Interviewer: The target is a thermonuclease family protein from Propionivibrio: MSFRVFLKNLYCLIFSLAAGSAPAHADIVSGRVVAITDGNTLTLLDATNRRHKVRLAGIDAPELAQDFGQKARTNLSALAFNRQAVADCREFDRYQRELCLVTVSGKDIGLEQVRNGMAWLYPKFSVDQTPQARADYEQAEFQAKIRRFGLWNSKNPTPPWVWRHGLPEE

The starting binder is a nanobody, numbered sequentially along its chain: EVQLVESGGGLVQPGGSLRLSCTASGMTFSIYALGWYRQAPGNQRELAATISSNGFTAYADSVKGRFTISRDKNTVYLQMNSLKPEDTAVYYCHLLENDDDGELYEYWGQGTQVTVSS

Predicted structure:
């Protein structure tokens, strides 16, 4: 949580990197998408020419080296690259990266990644998701799995969090 | 051993109705989804309708508004209304089991014929 959004979004954010608690915040970032890092990470360039690297909340896309990782990145690029986006960032992950709901032309692009079979729901959802938002993401993943969209066209694809920690027999 | 027991197929005139049922038994793990796929002669097997353990449904576009899927425990029902000749196919019960690690295991029934003949 930070004070970068000055007007009234400062209510209760405390964060410390050195002590494990610091000023923290909810933050709205608007800008043009100038980079796609992977299937759930992108960079916005705001009106003051500042770059914001954001991660899509509630989903986990395959790593670039993992099967389907490049396709997930390409799909996110088709949804967002060089377009105006709004990122609503309310949490940090355990590596202190901002987790954001990102919309392009009114479309939740994290939800679109799930709907197209380009990402998993992360097993532990953000506490800021409303029940309706959670249901929409669960429905999208169910549809993608049943219709074998994207990564679901593979038998038992490896989740990215398993990939990062090695094979299950390790 | 997982078993899928299908019933309810048959011959019907266009505009008619049929109700399929499938009962799953012998599962080691929990049901993720239970439903129906269909295969017409010369075509690939395709989704008709399925329902998750949490009640989410998925339908093929060609059957939306005419087919209704429902589940009672380990039994799934497919109500097929306003049947068309294009609905003629073998309908296969399809189970996805979800193990403790999140892996999906797929099982198929023997199929039941639905014939819509004008």

Designer: Every structure and binding outcome here is predicted from modelled complexes, not measured.

Interviewer: The first candidate is Y32L+F56T+Y59K. Binder Y32 rests against target F142 and K145, F56 covers target E138, Q139 and F142, and Y59 has a backbone hydrogen bond to target R147. Does this variant hold on more tightly?

Designer: Seemingly not; its predicted grip loosens greatly, with no reliable pose. Removing three aromatic rings may cost too much packing, but their effects can't be separated.

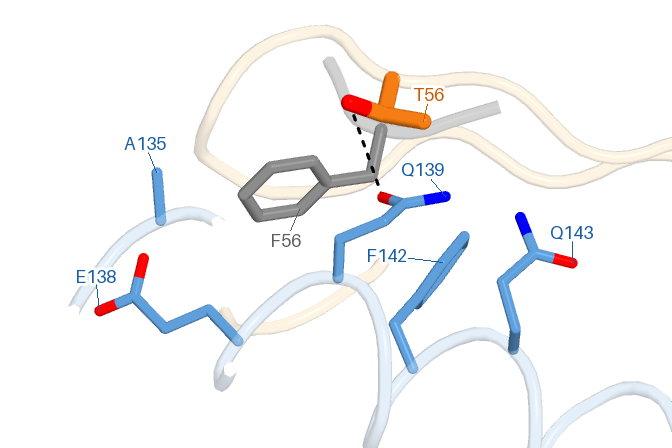
F56T is shown near target E138, Q139 and F142, with the old side chain gray, the new one orange and target residues blue. Each close-up shows one of several predicted models, with close polar atoms joined by dashes; some don't hold up in repeat predictions, and the text doesn't count them.

Interviewer: Binder L104, in CDR3, only grazes target K145 and N156. Should I prioritize L104Q?

Designer: Yes; predicted binding rises, and this becomes the parent. Q104 settles against target K145, while binder T50 gains target F142 and binder E103 gains target P159. A polar amide probably suits the lysine's surroundings better than leucine does.

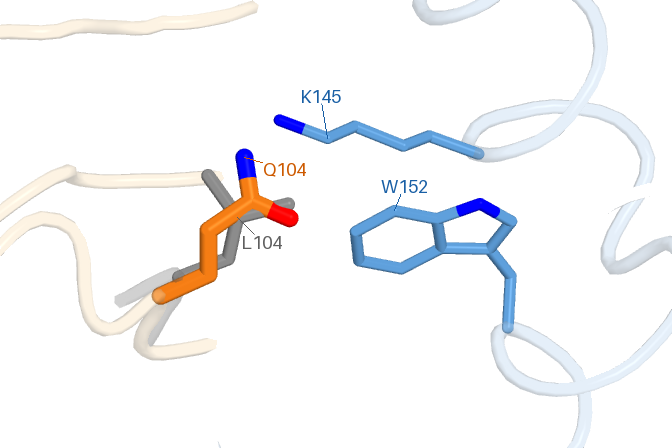
L104Q is shown with target K145 and W152, the old binder laid onto the new pose.

Interviewer: Binder F56, in CDR2, lies across E138, Q139 and F142 on a target helix. What would you anticipate from F56L?

Designer: A decline in predicted binding. Leucine keeps E138 and F142 but loses Q139, and binder hydrogen bonds to target Q143, I146 and R147 disappear, despite some new contacts. The flat ring may seat the loop better.

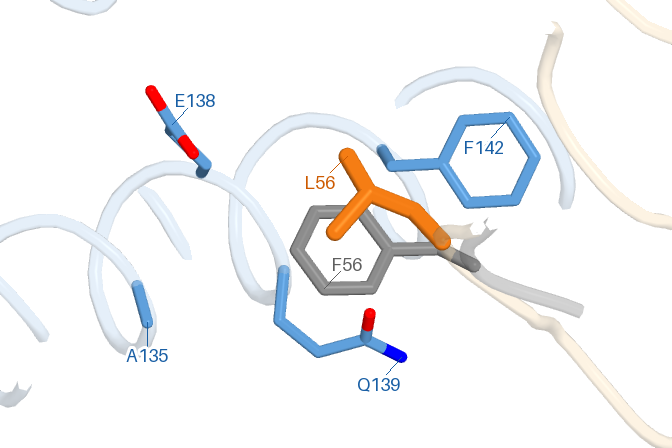
F56L is shown with target A135, E138, Q139 and F142.

Interviewer: Is complex formation favoured or disfavoured by F56P, replacing the same ring?

Designer: Strongly disfavoured, in the model. Proline touches the same target residues, but binder Y32 loses target K145, and binder Y37 loses its hydrogen bond to target I146. Proline's constrained backbone may shift how the nanobody sits.

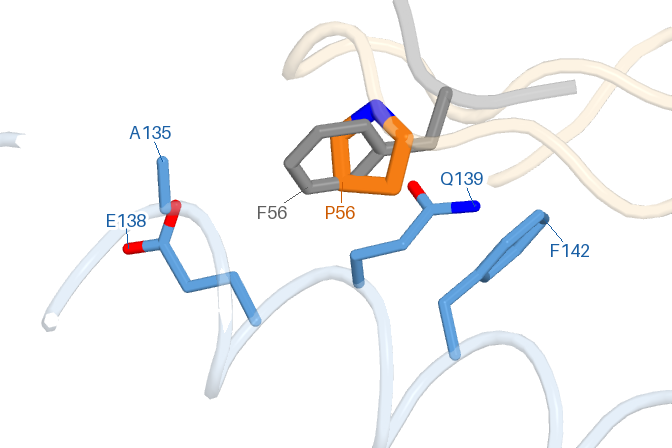
F56P is shown with target A135, E138, Q139 and F142.

Interviewer: Binder Y32 and S52 both touch target F142, and binder E103 meets target P159 and V162. What consequence does Y32F+S52P+E103Q have?

Designer: Predicted binding becomes much weaker, without a dependable pose. The missing tyrosine hydroxyl, a stiffened CDR2 or the lost charge could each contribute.

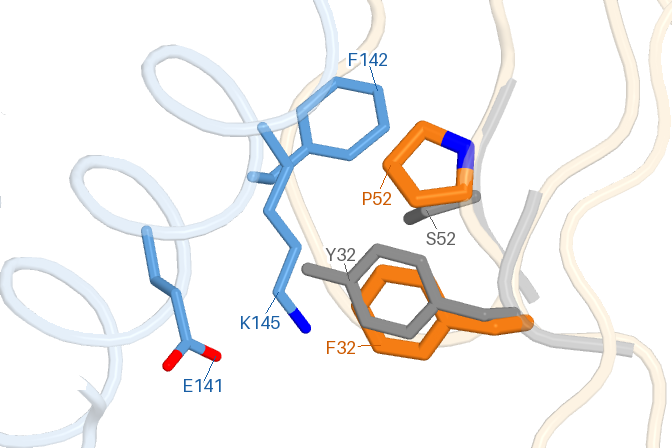
Y32F and S52P are overlaid on the parent's pose beside target E141, F142 and K145.

Interviewer: What's the outcome of Y32R alone, replacing the CDR1 ring that lies against target F142 and K145?

Designer: A large predicted reduction, and the binder can't be placed with confidence. Arginine plausibly sacrifices aromatic packing while bringing positive charge near the target's lysine.

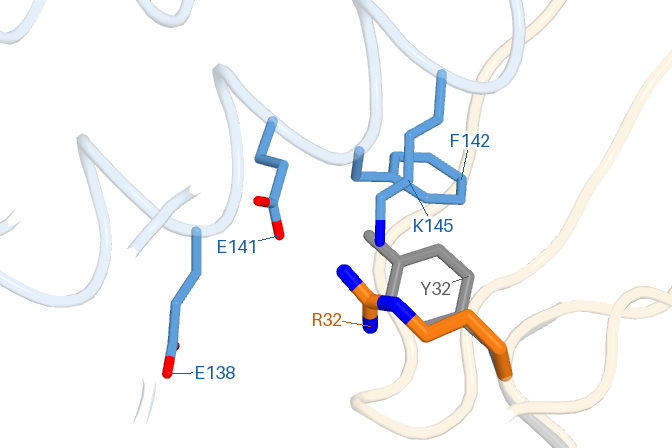
Y32R is overlaid on the parent's pose beside target E138, E141, F142 and K145.

Interviewer: Y32V+S52T+Y59E changes two neighbours of target F142 and the backbone partner of target R147. Does it hold on more tightly?

Designer: Seemingly not; the modelled grip is far looser, and no trustworthy pose emerges. Valine may be too short to replace the ring, though the other edits could matter too.

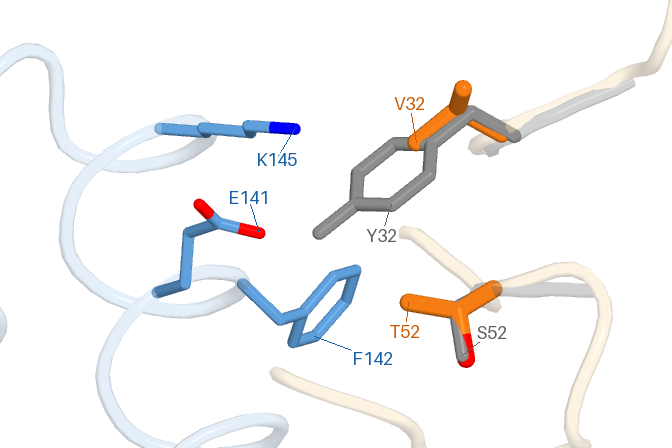
Y32V and S52T are overlaid on the parent's pose beside target E141, F142 and K145.

Interviewer: Should I prioritize Y32K, at that same contact with target F142 and K145?

Designer: No; predicted binding falls sharply, again leaving the pose uncertain. As with arginine, a flexible, positive chain seems a poor substitute for tyrosine here.

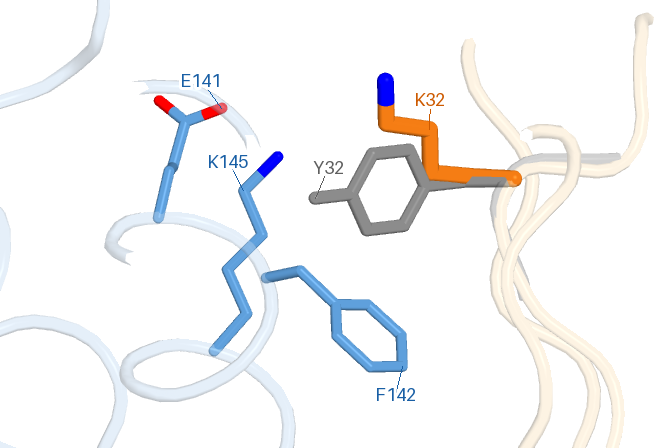
Y32K is overlaid on the parent's pose beside target E141, F142 and K145.

Interviewer: Binder N54 brushes target E138, A58 touches target F142, and G102 skims target W120 and P159. What would you anticipate from N54H+A58Q+G102D?

Designer: A steep predicted decline. With no credible pose, contacts can't explain it. All three side chains grow, so crowding is one possibility.

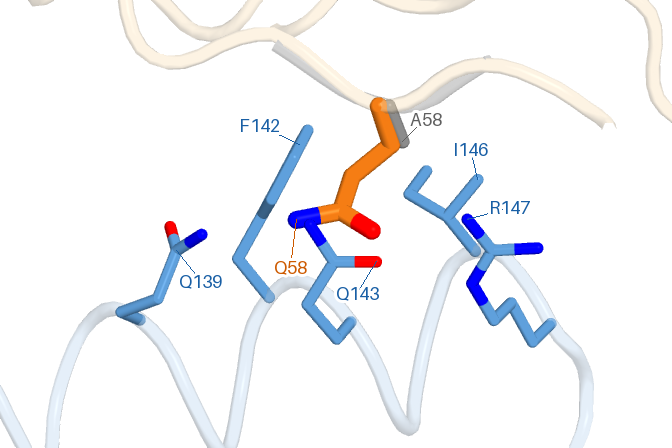
A58Q is overlaid on the parent's pose beside target F142, Q143, I146 and R147.

Interviewer: Binder Y59 has that backbone hydrogen bond to target R147. Is complex formation favoured or disfavoured by Y59V?

Designer: Disfavoured, by prediction. The bond survives, and binder A58 even gains target I146, so the contacts don't account for the decline.

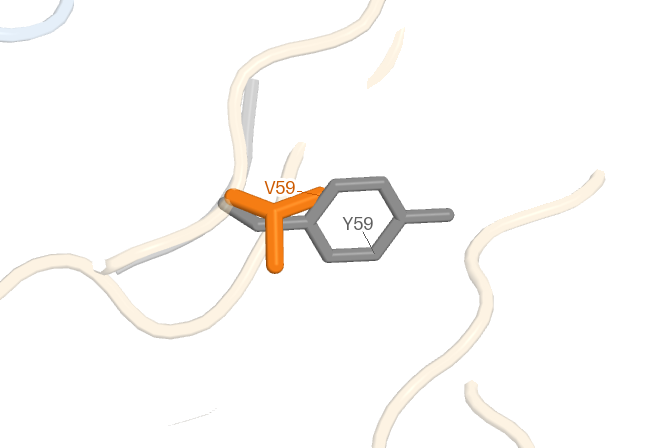
Y59V is shown with no target residue close enough to draw.

Interviewer: Binder A58 touches target F142, N98 has no steady partner, and D101 has a backbone hydrogen bond to target W161. What consequence does A58L+N98S+D101N have?

Designer: Predicted binding becomes stronger, and all three edits join the parent. L58 spans target F142, Q143, I146 and R147. S98 still lacks a partner, while N101 keeps its bond and adds target V162. Binder Y37, T57 and Y59 lose their hydrogen bonds to the target. Broader nonpolar packing may outweigh that, but no single edit can take the credit.

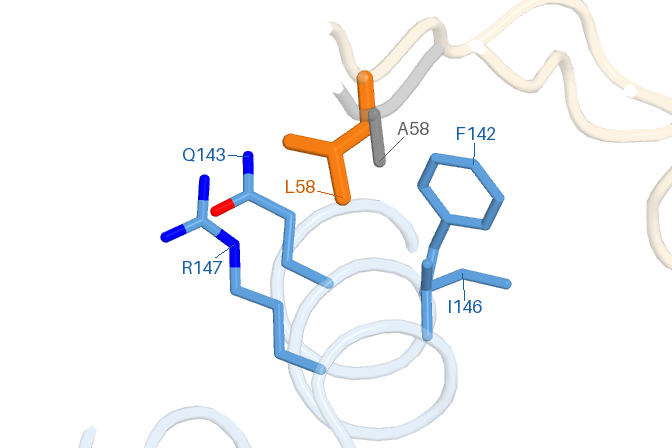
A58L is shown with target F142, Q143, I146 and R147.

Interviewer: Binder T50 sits against target F142 and I146. What's the outcome of T50S?

Designer: A predicted improvement, making this the parent. Serine keeps both contacts, binder Y37 regains its bond to the target's I146 backbone, and binder A33 and E103 pick up target F142 and V162, respectively. Dropping a methyl group may let the helix settle closer.

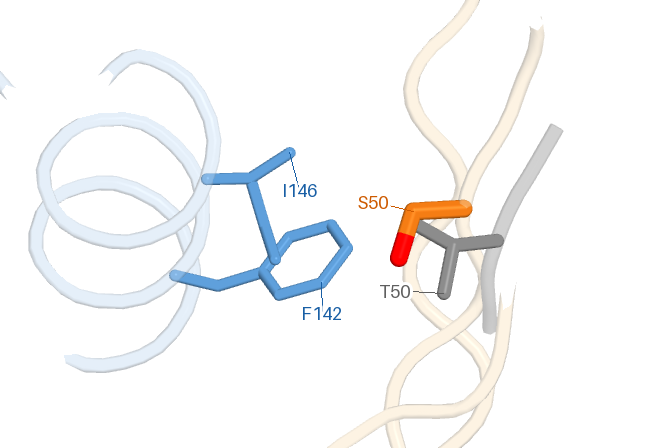
T50S is shown with target F142 and I146.

Interviewer: Binder F56 now covers target A135, E138, Q139 and F142. Does the F56E variant hold on more tightly?

Designer: Seemingly not; its predicted grip loosens. Glutamate keeps only Q139 and F142, and binder Q104 loses a hydrogen bond to target K145. Likely causes are the missing ring and a negative charge near target E138.

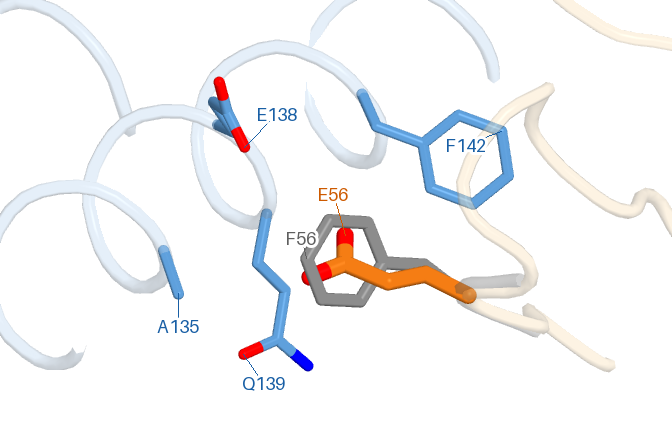
F56E is shown with target A135, E138, Q139 and F142.

Interviewer: Besides that ring, binder S52 touches target F142, and binder E103 meets target P159 and V162. Should I prioritize S52I+F56L+E103N?

Designer: No; computed binding falls a long way. I52 still touches target F142, but binder L56, Y32 and A33 lose it, and N103 only skims the target loop around P159. Isoleucine might crowd its neighbours away, though F56L alone is already unfavourable in an earlier parent.

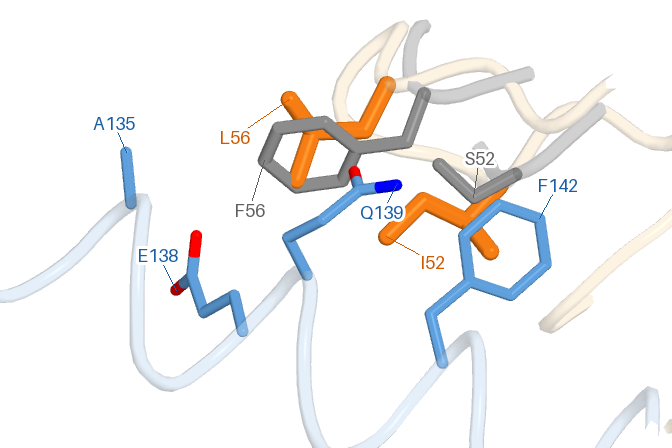
F56L and S52I are shown with target A135, E138, Q139 and F142.

Interviewer: Binder N101 has a backbone hydrogen bond to target W161. What would you anticipate from N101A?

Designer: Essentially no predicted change, so the parent stays. Alanine keeps the bond, presumably because it doesn't depend on the side chain.

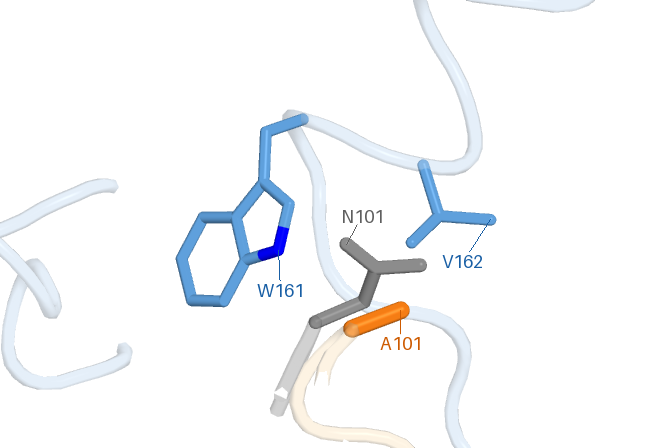
N101A is shown with target W161 and V162.

Interviewer: And is complex formation favoured or disfavoured by N101S, at the same link to target W161?

Designer: Neither; modelled binding is about the same, and the parent keeps asparagine. The bond persists with serine, again suggesting that the backbone does the work.

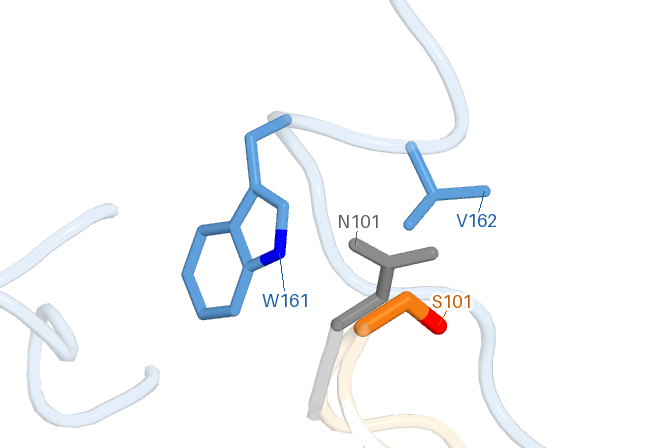
N101S is shown with target W161 and V162.

Interviewer: Binder S50 touches target F142 and I146. What consequence does S50Y have?

Designer: Predicted binding becomes weaker. Tyrosine keeps both contacts, but binder Q104 loses its hydrogen bond to target K145. Since serine also beats threonine, space here is probably tight.

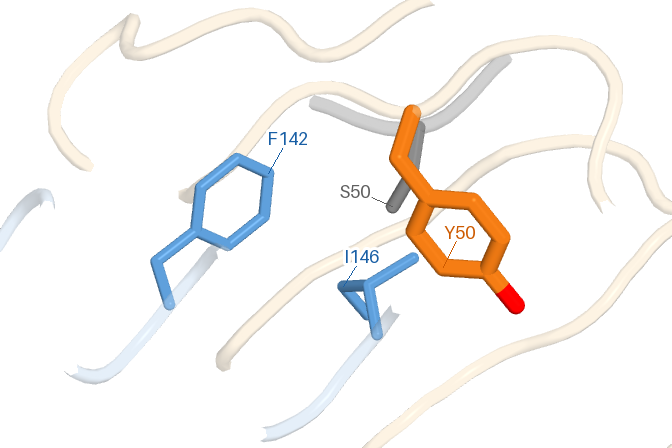
S50Y is shown with target F142 and I146.

Interviewer: Which design comes out best overall?

Designer: The one carrying T50S+A58L+N98S+D101N+L104Q, which is predicted to bind far better than the start and has a confidently modelled interface: EVQLVESGGGLVQPGGSLRLSCTASGMTFSIYALGWYRQAPGNQRELAASISSNGFTLYADSVKGRFTISRDKNTVYLQMNSLKPEDTAVYYCHLLESDDNGEQYEYWGQGTQVTVSS

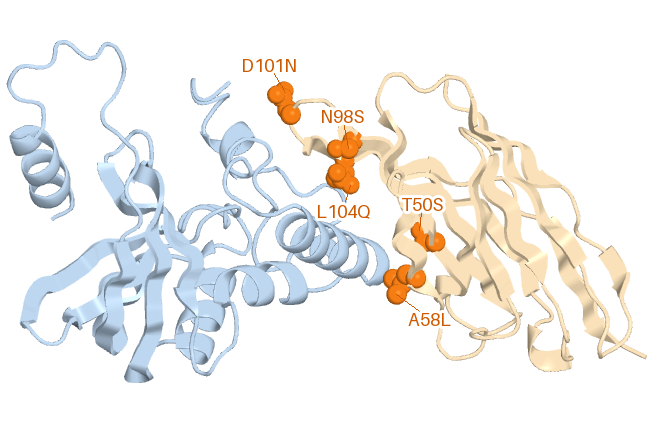
The final complex shows the target in pale blue and the binder in pale orange, with side chains that differ from the start as orange spheres.

Interviewer: So what does this target want from a binder?

Designer: The predictions favour a close fit around its helical F142 and I146. On the binder, that means aromatic rings at Y32 and F56, a small serine at 50, and nonpolar packing from A33 and L47. Leucine at 58 and serine at 52 also look suitable, though those positions only change alongside others.

Polar contacts surround that core. Binder Y32 and Y37 hydrogen-bond to the target backbone at F142 and I146, while binder N54 and Q104 bond to target E138 and K145. Binder E106 forms a salt bridge with target R148, and binder E103 rests on target P159 and V162. Binder position 101 accepts asparagine, alanine or serine.

The predictions argue against positive charge at binder position 32, bulk at 50, leucine, proline or glutamate at 56, and valine in place of Y59.